The target is a Protein C-ets-1-like sequence from Bilateria, possibly a single domain of the full protein. Its site is a patch of helices and loops, with hydrophobic side chains bordered by acidic ones. The binder is an 80-residue, three-helix minibinder.

Target sequence: MTEALKASFASWEKEQIRLNIVKDPRQWSESNVAQWLCWAIREFSLEGVTLHQFYMRGKDICSMGKESFLARAPPFMGDILWEHLEILQKGK

Starting binder: PSWKDMMRELIRQIMGFLYAKAEHPGDEELEKEIEKFVRDARKLLDAMDEYMKRNASEEDYKIFKKGRKFILKLLDKLLQ

The two are predicted to dock like this:
């Protein structure tokens, strides 16, 4: 029996507070984006996602559009990242 | 809706449930909704596998199989 990480998004919130990363992803620095990607890759086992694919500011990631964003990642792996970004943008 | 759109919609719904679960730990009604969703999603993926096996190009079926495997792992995560 495996105990689920019930609080995947709470795990990000803890990491975010620990690293002093603002809640609104549109305000993330390149370093903040990298920190978020490292967390997401680990949390969701995102095979084929690397940091250089999204070496940019949060405003650039949030403004590029879904199609452009998804094209930068392996099929379906990018969808996790995009959906998390959308959830975070709604939470501000 | 294309088969990729259907897969992406499953991912969107899984992420929504993961968020709701984090916001409402121990919520019995939510747990029942999640269990029903997981059963339905697994059935959909099985039906899609049968369809894609018969009708998709080798390239598309290969991508579908990887996506299905990934989504099944996410569904397992959602139950835990």
């Amino acid at each position: 029996m495996t105990e689920a990480l019930k609080a995947s998004f709470a795990s990000w919130e803890k990491e975010q507070i620990r690293l002093n990363i603002v809640k609104d992803p549109r305000q993330w620095s390149e370093s903040n984006v990298a920190q978020w990607l490292c967390w997401a890759i680990r949390e969701f086992s995102l095979e084929g996602v690397t940091l250089h694919q999204f070496y940019m500011r949060g405003k650039d990631i949030c403004s590029m559009g879904k199609e452009s964003f998804l094209a930068r990642a392996p099929p379906f792996m990018g969808d996790i990242l995009w959906e998390h970004l959308e959830i975070l943008q709604k939470g501000k | 809706p294309s088969w990729k759109d259907m897969m992406r919609e499953l991912i969107r719904q899984i992420m929504g449930f993961l968020y709701a679960k984090a916001e409402h730990p121990g919520d019995e009604e939510l747990e029942k909704e999640i269990e029903k969703f997981v059963r339905d999603a697994r059935k959909l993926l099985d039906a899609m596998d049968e369809y894609m096996k018969r009708n998709a190009s080798e390239e598309d079926y290969k991508i579908f199989k990887k996506g299905r495997k990934f989504i099944l792992k996410l569904l397992d995560k959602l139950l835990q």

Nothing here is measured in a lab: the structures are predicted, and each effect is judged by computation.

At the start, binder helix 1 lays W3, M7, R8 and I11 against target F76, with R8 also forming a salt bridge to target D79. Further along, binder M15, L18 and Y19 meet target F9. From helix 3, binder F70 and L74 touch target I80, and binder K77 pairs with target E43. Every substitution is in the binder, and each mutant is built on the baseline, the best design so far.

## M15R

M15R likely makes a looser binder than the starting design. The helix 1 methionine nestles among target F9, F44, I80, E83 and H84. With arginine, the binder cannot be placed reliably, so there are no new contacts to read, but burying a charge among those hydrophobic groups is presumably costly. Methionine stays.

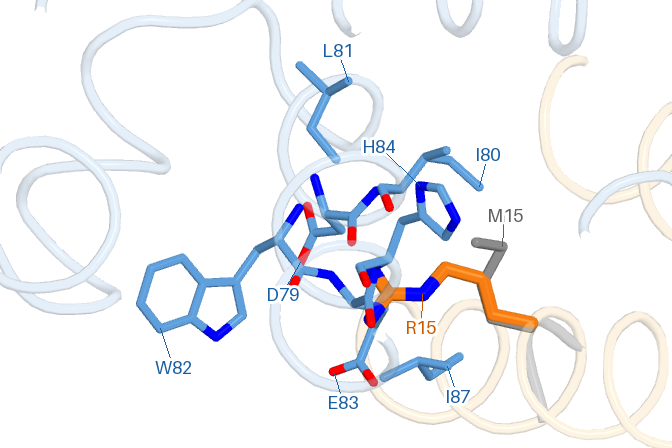
M15R laid onto the earlier pose near target I80, E83 and H84, with the old side chain gray, the new one orange and target residues blue. These views use one predicted model apiece and draw its polar contacts as dashes; the text follows the consensus of the predictions, so the two can differ.

## F70L

In the F70L mutant, the predicted interaction with the target is strengthened. On helix 3, leucine gives up phenylalanine's contact with target L46 but keeps target F76, M77 and I80. Binder L74 now reaches target F44, and binder K77 rests against target E43, suggesting that the smaller side chain lets the helix settle better. This becomes the baseline.

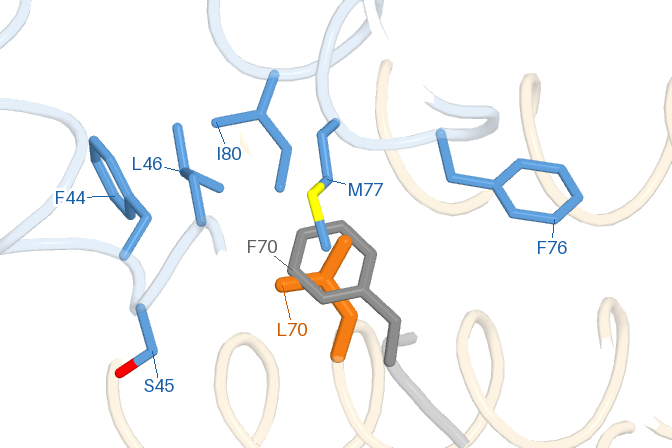
F70L beside target L46, F76, M77 and I80.

## R8E/R12S/Y19S/K73M

For R8E/R12S/Y19S/K73M, computed binding is weaker than the baseline's. Binder E8 puts a negative charge beside target D79, where arginine made a salt bridge. Binder S12 only grazes target E83, and binder S19 loses target K92. Target F44 gains binder M73 but loses binder M15. Charge repulsion is a plausible culprit, though it is not isolated here, and the set is dropped.

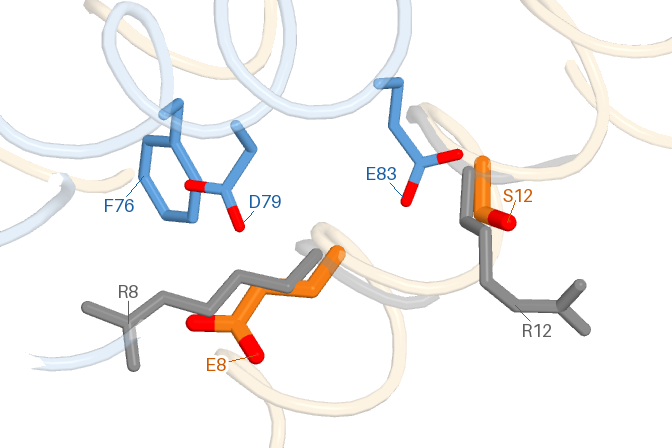
R8E and R12S with target F76, D79 and E83.

## A22S

A22S is expected to improve binding. This helix 1 position lies at the edge of the interface, where alanine and serine alike just brush target F9. The contacts do not explain the gain, but S22 is carried forward.

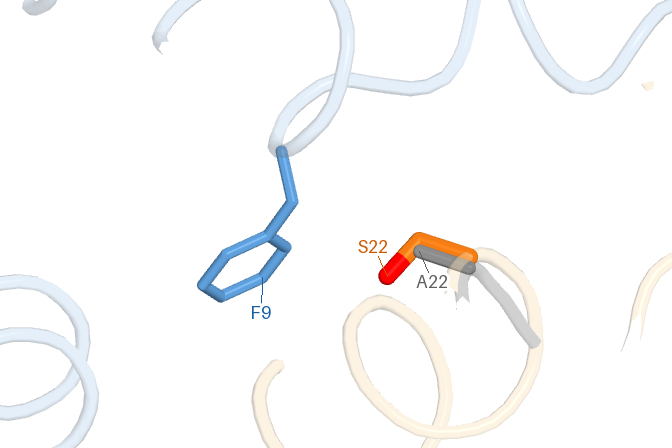
A22S near target F9.

## K4L/L70I/K73H/K77F

Carrying K4L/L70I/K73H/K77F, the modelled complex appears far less stable than the baseline. Binder K77 holds target E43 by a salt bridge and a backbone hydrogen bond; phenylalanine can make neither and lies against target L5 and K6 instead. Binder I70 keeps only target M77, binder H73 skims target L5, and binder L4 still meets target F76. Binder W3 and M15 lose contacts too, so the damage looks distributed. None of these is kept.

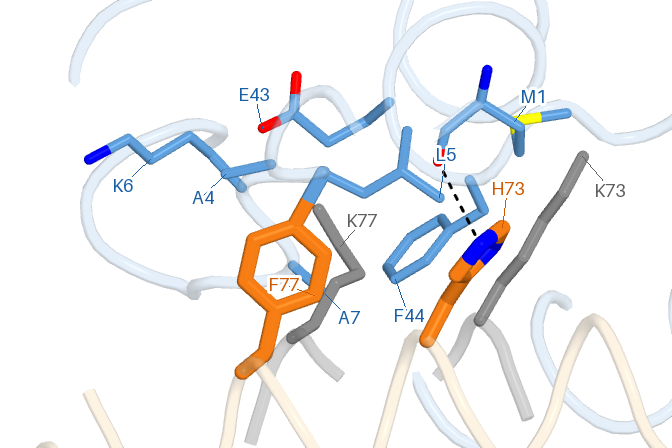
K77F and K73H with target L5, K6, E43 and F44.

## L70E

L70E likely loosens binding relative to the baseline. Glutamate still touches target M77 and I80 but loses target F76. A carboxylate probably pays to shed water in such nonpolar surroundings, and leucine is retained.

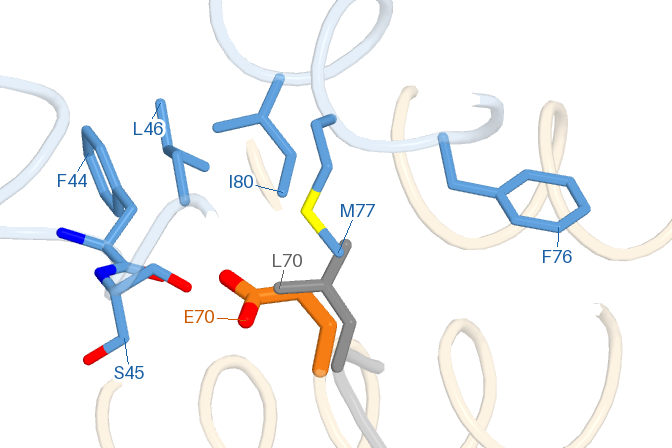
L70E beside target F76, M77 and I80.

## Y19H/K66R

In the Y19H/K66R mutant, the predicted interaction is preserved. Histidine meets target F9 and I87 as tyrosine does, one ring standing in for another. Binder position 66, on helix 3, has no consistent partner with either side chain. The baseline is unchanged.

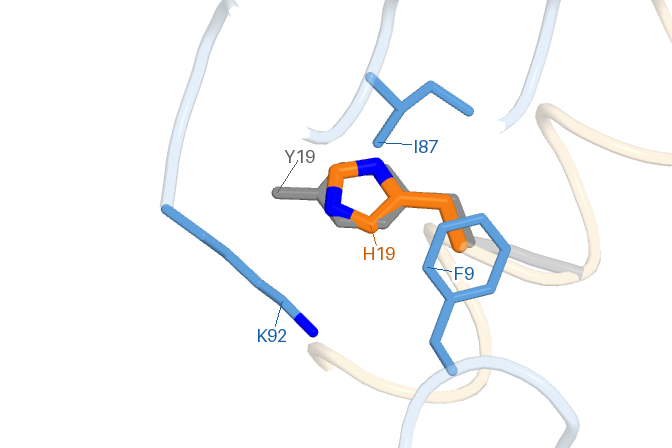
Y19H with target F9, I87 and K92.

## K69R

For K69R, computed binding is on par with the baseline's. Neither lysine nor arginine steadily engages the target from this helix 3 position, which fits the neutral result. The substitution is not adopted.

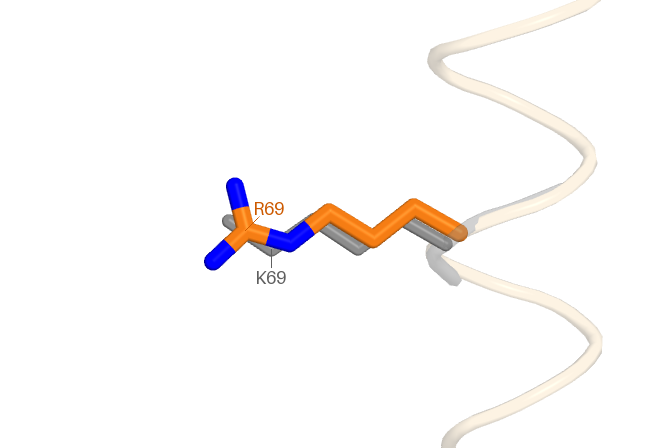
K69R, with no target residue close enough to draw.

## Y19H/K66R/K69R/L70A

Y19H/K66R/K69R/L70A is expected to improve binding. Binder R66 and R69 now both form salt bridges with target E47, and R66 also leans on target M77. Binder A70 touches only that methionine, binder I63 gains target F76, and binder H19 keeps tyrosine's partners.

Since the other substitutions are neutral without L70A, shrinking position 70 may let the arginines reach the target's loop. Alanine is not tested alone, however, so the credit belongs to the combination, which becomes the baseline.

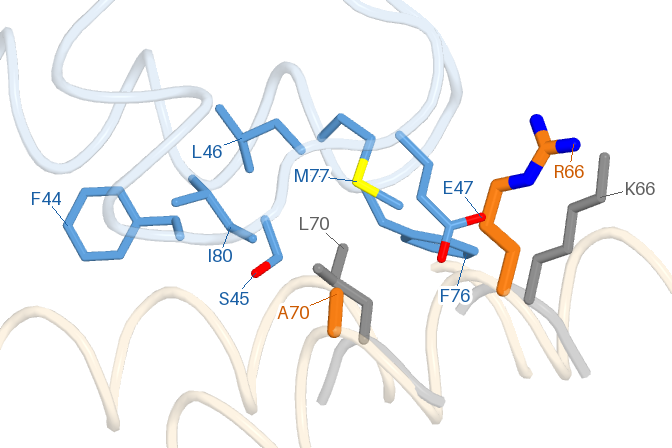
L70A and K66R with target E47, F76, M77 and I80.

## I63T

Carrying I63T, the modelled complex appears as stable as the baseline. The smaller, more polar threonine on helix 3 keeps target P75 and lets go of target F76, so that contact seems dispensable. Isoleucine remains.

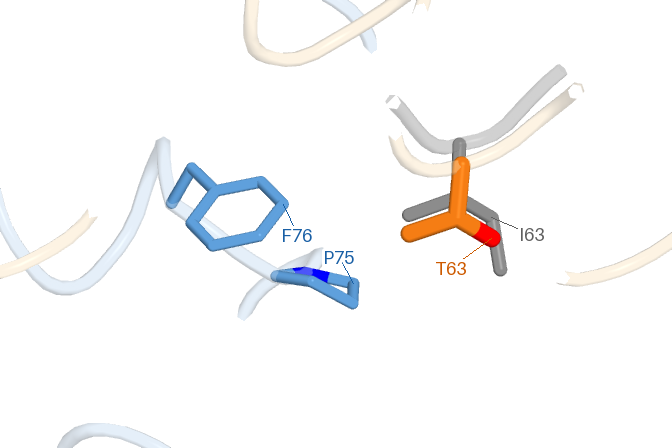
I63T beside target P75 and F76.

## R8Q/R12K/L18T/R69P

R8Q/R12K/L18T/R69P likely makes a much looser binder. Binder Q8 trades the salt bridge to target D79 for a hydrogen bond. Binder P69 loses the bridge to target E47 and, as a proline, may distort helix 3, where I63 and R66 also shed contacts. Binder K12 and T18 still touch target E83 and F9, respectively. The blame cannot be apportioned, and the set is discarded.

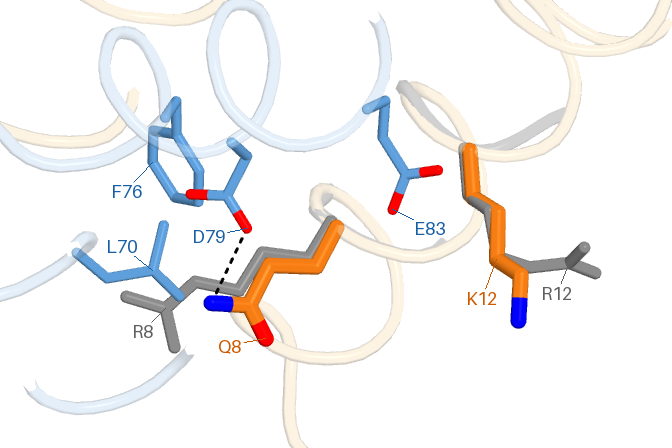
R8Q and R12K with target F76, D79 and E83.

## K4R/K73R

In the K4R/K73R mutant, the predicted interaction is strengthened. On helix 1, R4 only skims target P75 and F76, whereas lysine rests against the latter. On helix 3, R73 meets target S45 just as lysine does. Charge is conserved and the contacts offer no clear explanation. Both arginines enter the baseline.

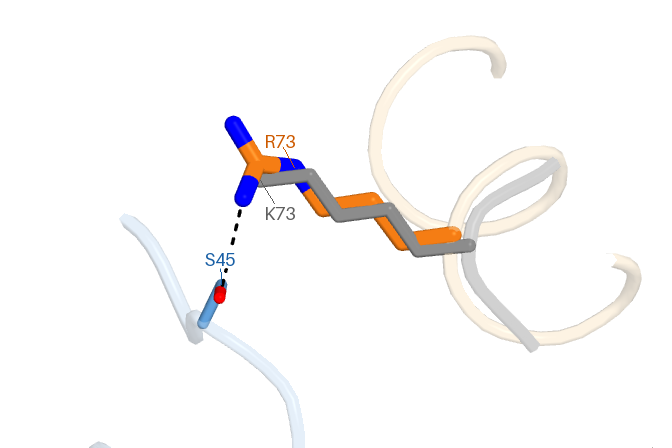
K73R beside target S45.

## M15R/A70K

For M15R/A70K, computed binding is far weaker than the baseline's. No dependable pose emerges. Both substitutions put long, charged side chains where nonpolar ones face the target, binder M15 in its pocket and A70 against target M77. M15R is already unfavorable alone, and lysine may compound it. Neither is kept.

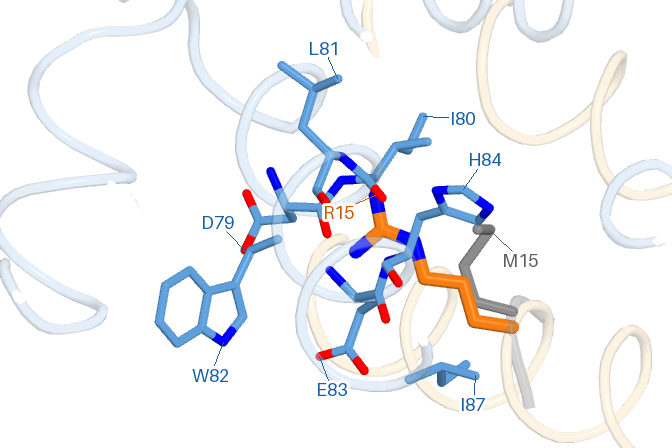
M15R laid onto the earlier pose near target I80, E83 and H84.

## H19A/K32R/E50A/A70Q

H19A/K32R/E50A/A70Q is expected to weaken binding. Binder Q70 adds a hydrogen bond to the backbone of target F44 and reaches target I80, but binder I63 loses target F76. Binder A19 still touches target F9 and I87, with less surface to offer, while positions 32 and 50 on helix 2 make no lasting contact. An extra hydrogen bond is no guarantee of a gain, and the baseline stands.

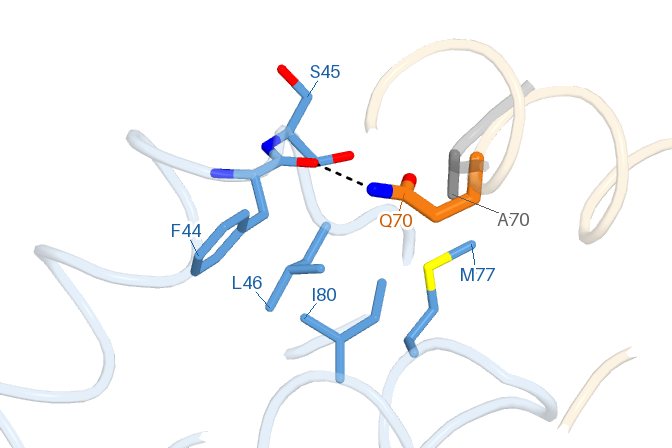
A70Q with target F44, M77 and I80.

## L18I

Carrying L18I, the modelled complex appears less stable than the baseline. Leucine on helix 1 sits against target F9, whereas isoleucine merely grazes target F44. Binder K77 also loses its hydrogen bond to the backbone of target E43. Branching nearer the backbone apparently fits less well, so leucine stays.

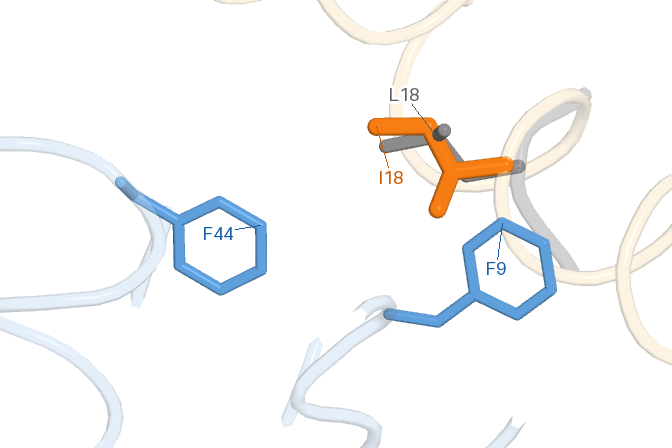
L18I with target F9 and F44.

## R8I

R8I likely makes the binder far looser. In the baseline, binder R8 forms salt bridges with target E67 and D79, despite the nearby positive charge of target K66. Isoleucine still lies against target F76 and D79 but makes neither bridge. This single substitution suggests that charge pairing matters here beyond packing, and arginine is retained.

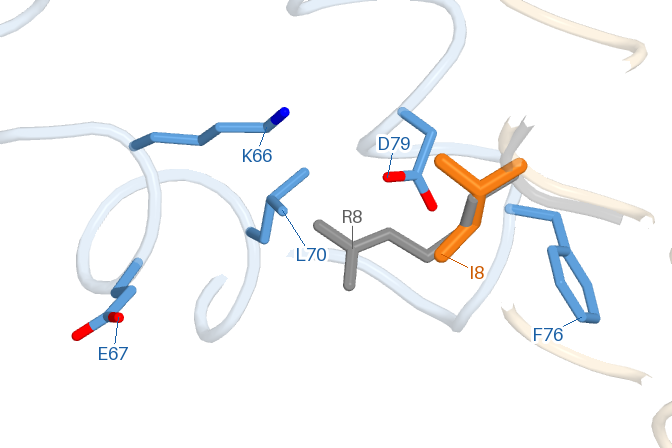
R8I with target K66, E67, F76 and D79.

## L74I

In the L74I mutant, the predicted interaction is weakened. Both isomers touch target F44 and I80 from helix 3, so the contacts leave the loss unexplained. Isoleucine's shape or lower helix propensity may be responsible. Leucine is kept.

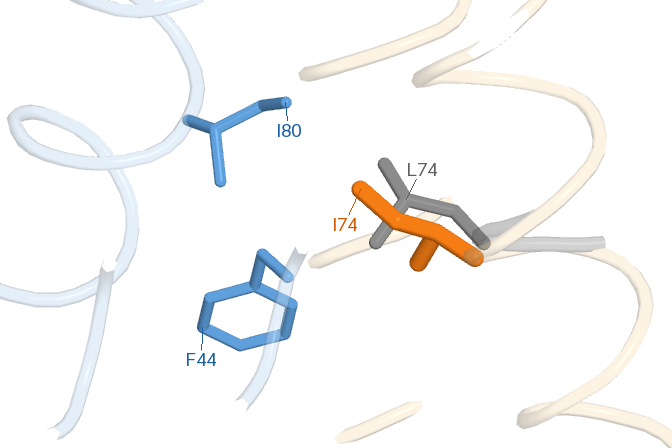
L74I beside target F44 and I80.

## G16Y/H19M

For G16Y/H19M, computed binding is weaker than the baseline's. Position 16 on helix 1 finds no steady partner as glycine or tyrosine, while binder M19 keeps target F9 and I87 and adds target K92. Nothing in these contacts accounts for the decline, which could come from either substitution. Both are left behind.

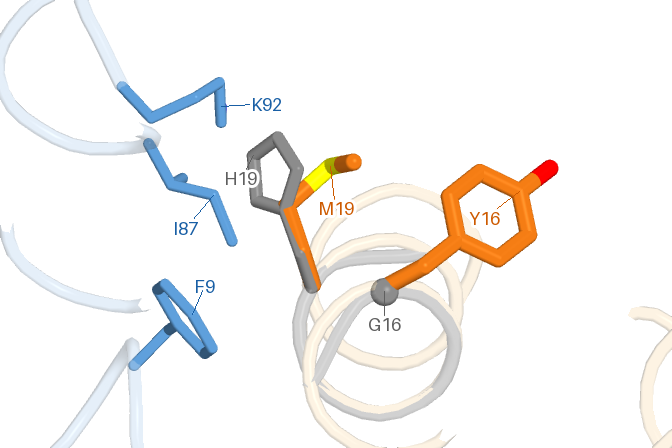
H19M and G16Y with target F9, I87 and K92.

## M7F/M15A/R69S/A70V

M7F/M15A/R69S/A70V is expected to weaken binding greatly. The mutant has no trustworthy pose, so only the old contacts guide us. Alanine would leave binder M15's pocket largely empty, and serine would forfeit a salt bridge to target E47. Binder F7 and V70 add bulk facing target F76 and M77, respectively. Any of these could contribute, and none is adopted.

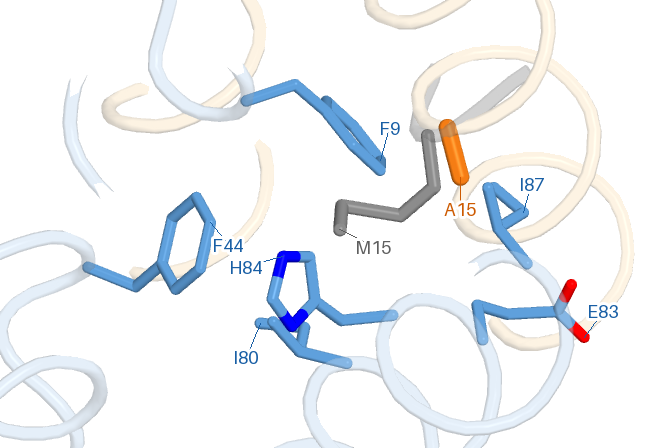
M15A laid onto the earlier pose among target F9, F44, I80 and H84.

## What the target wants

The best design carries K4R/Y19H/A22S/K66R/K69R/F70A/K73R, and its predicted binding is far better than the starting design's, with a confidently modelled interface.

Final binder: PSWRDMMRELIRQIMGFLHAKSEHPGDEELEKEIEKFVRDARKLLDAMDEYMKRNASEEDYKIFKRGRRAILRLLDKLLQ

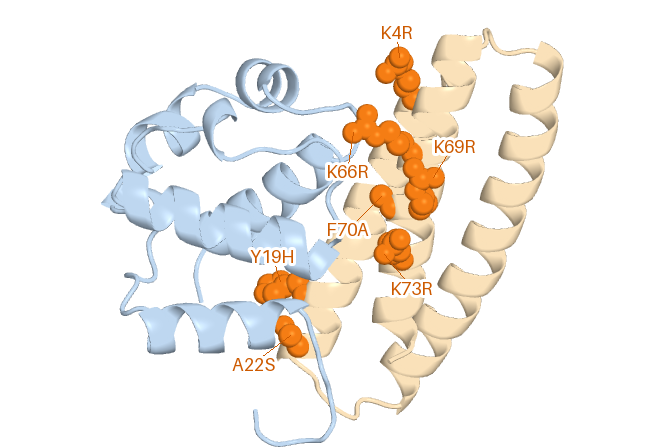
The final complex, with the target pale blue, the binder pale orange and side chains that differ from the start as orange spheres.

The predictions favor a hydrophobic center with well-matched shapes. Binder M15 fills the pocket around target F9, F44 and I80, and every mutant that replaces it loses a reliable pose. Leucine is preferred to isoleucine at binder positions 18 and 74. Binder W3, M7 and I11 cover target F76, though none is tested alone, and either tyrosine or histidine serves at position 19. At binder position 70, leucine beats phenylalanine, and alanine does well alongside R66 and R69.

Around that center, the predictions favor positive side chains facing the target's acids: binder R8 against target E67 and D79, binder R66 and R69 against target E47, and binder K77 against target E43. Of these, R8 has the most direct support. Binder S22 and the R4/R73 pair are also favored, for reasons the contacts do not reveal. The predictions argue against putting charge at binder positions 15 or 70, giving up the flanking salt bridges, or treating similarly sized hydrophobic side chains as interchangeable.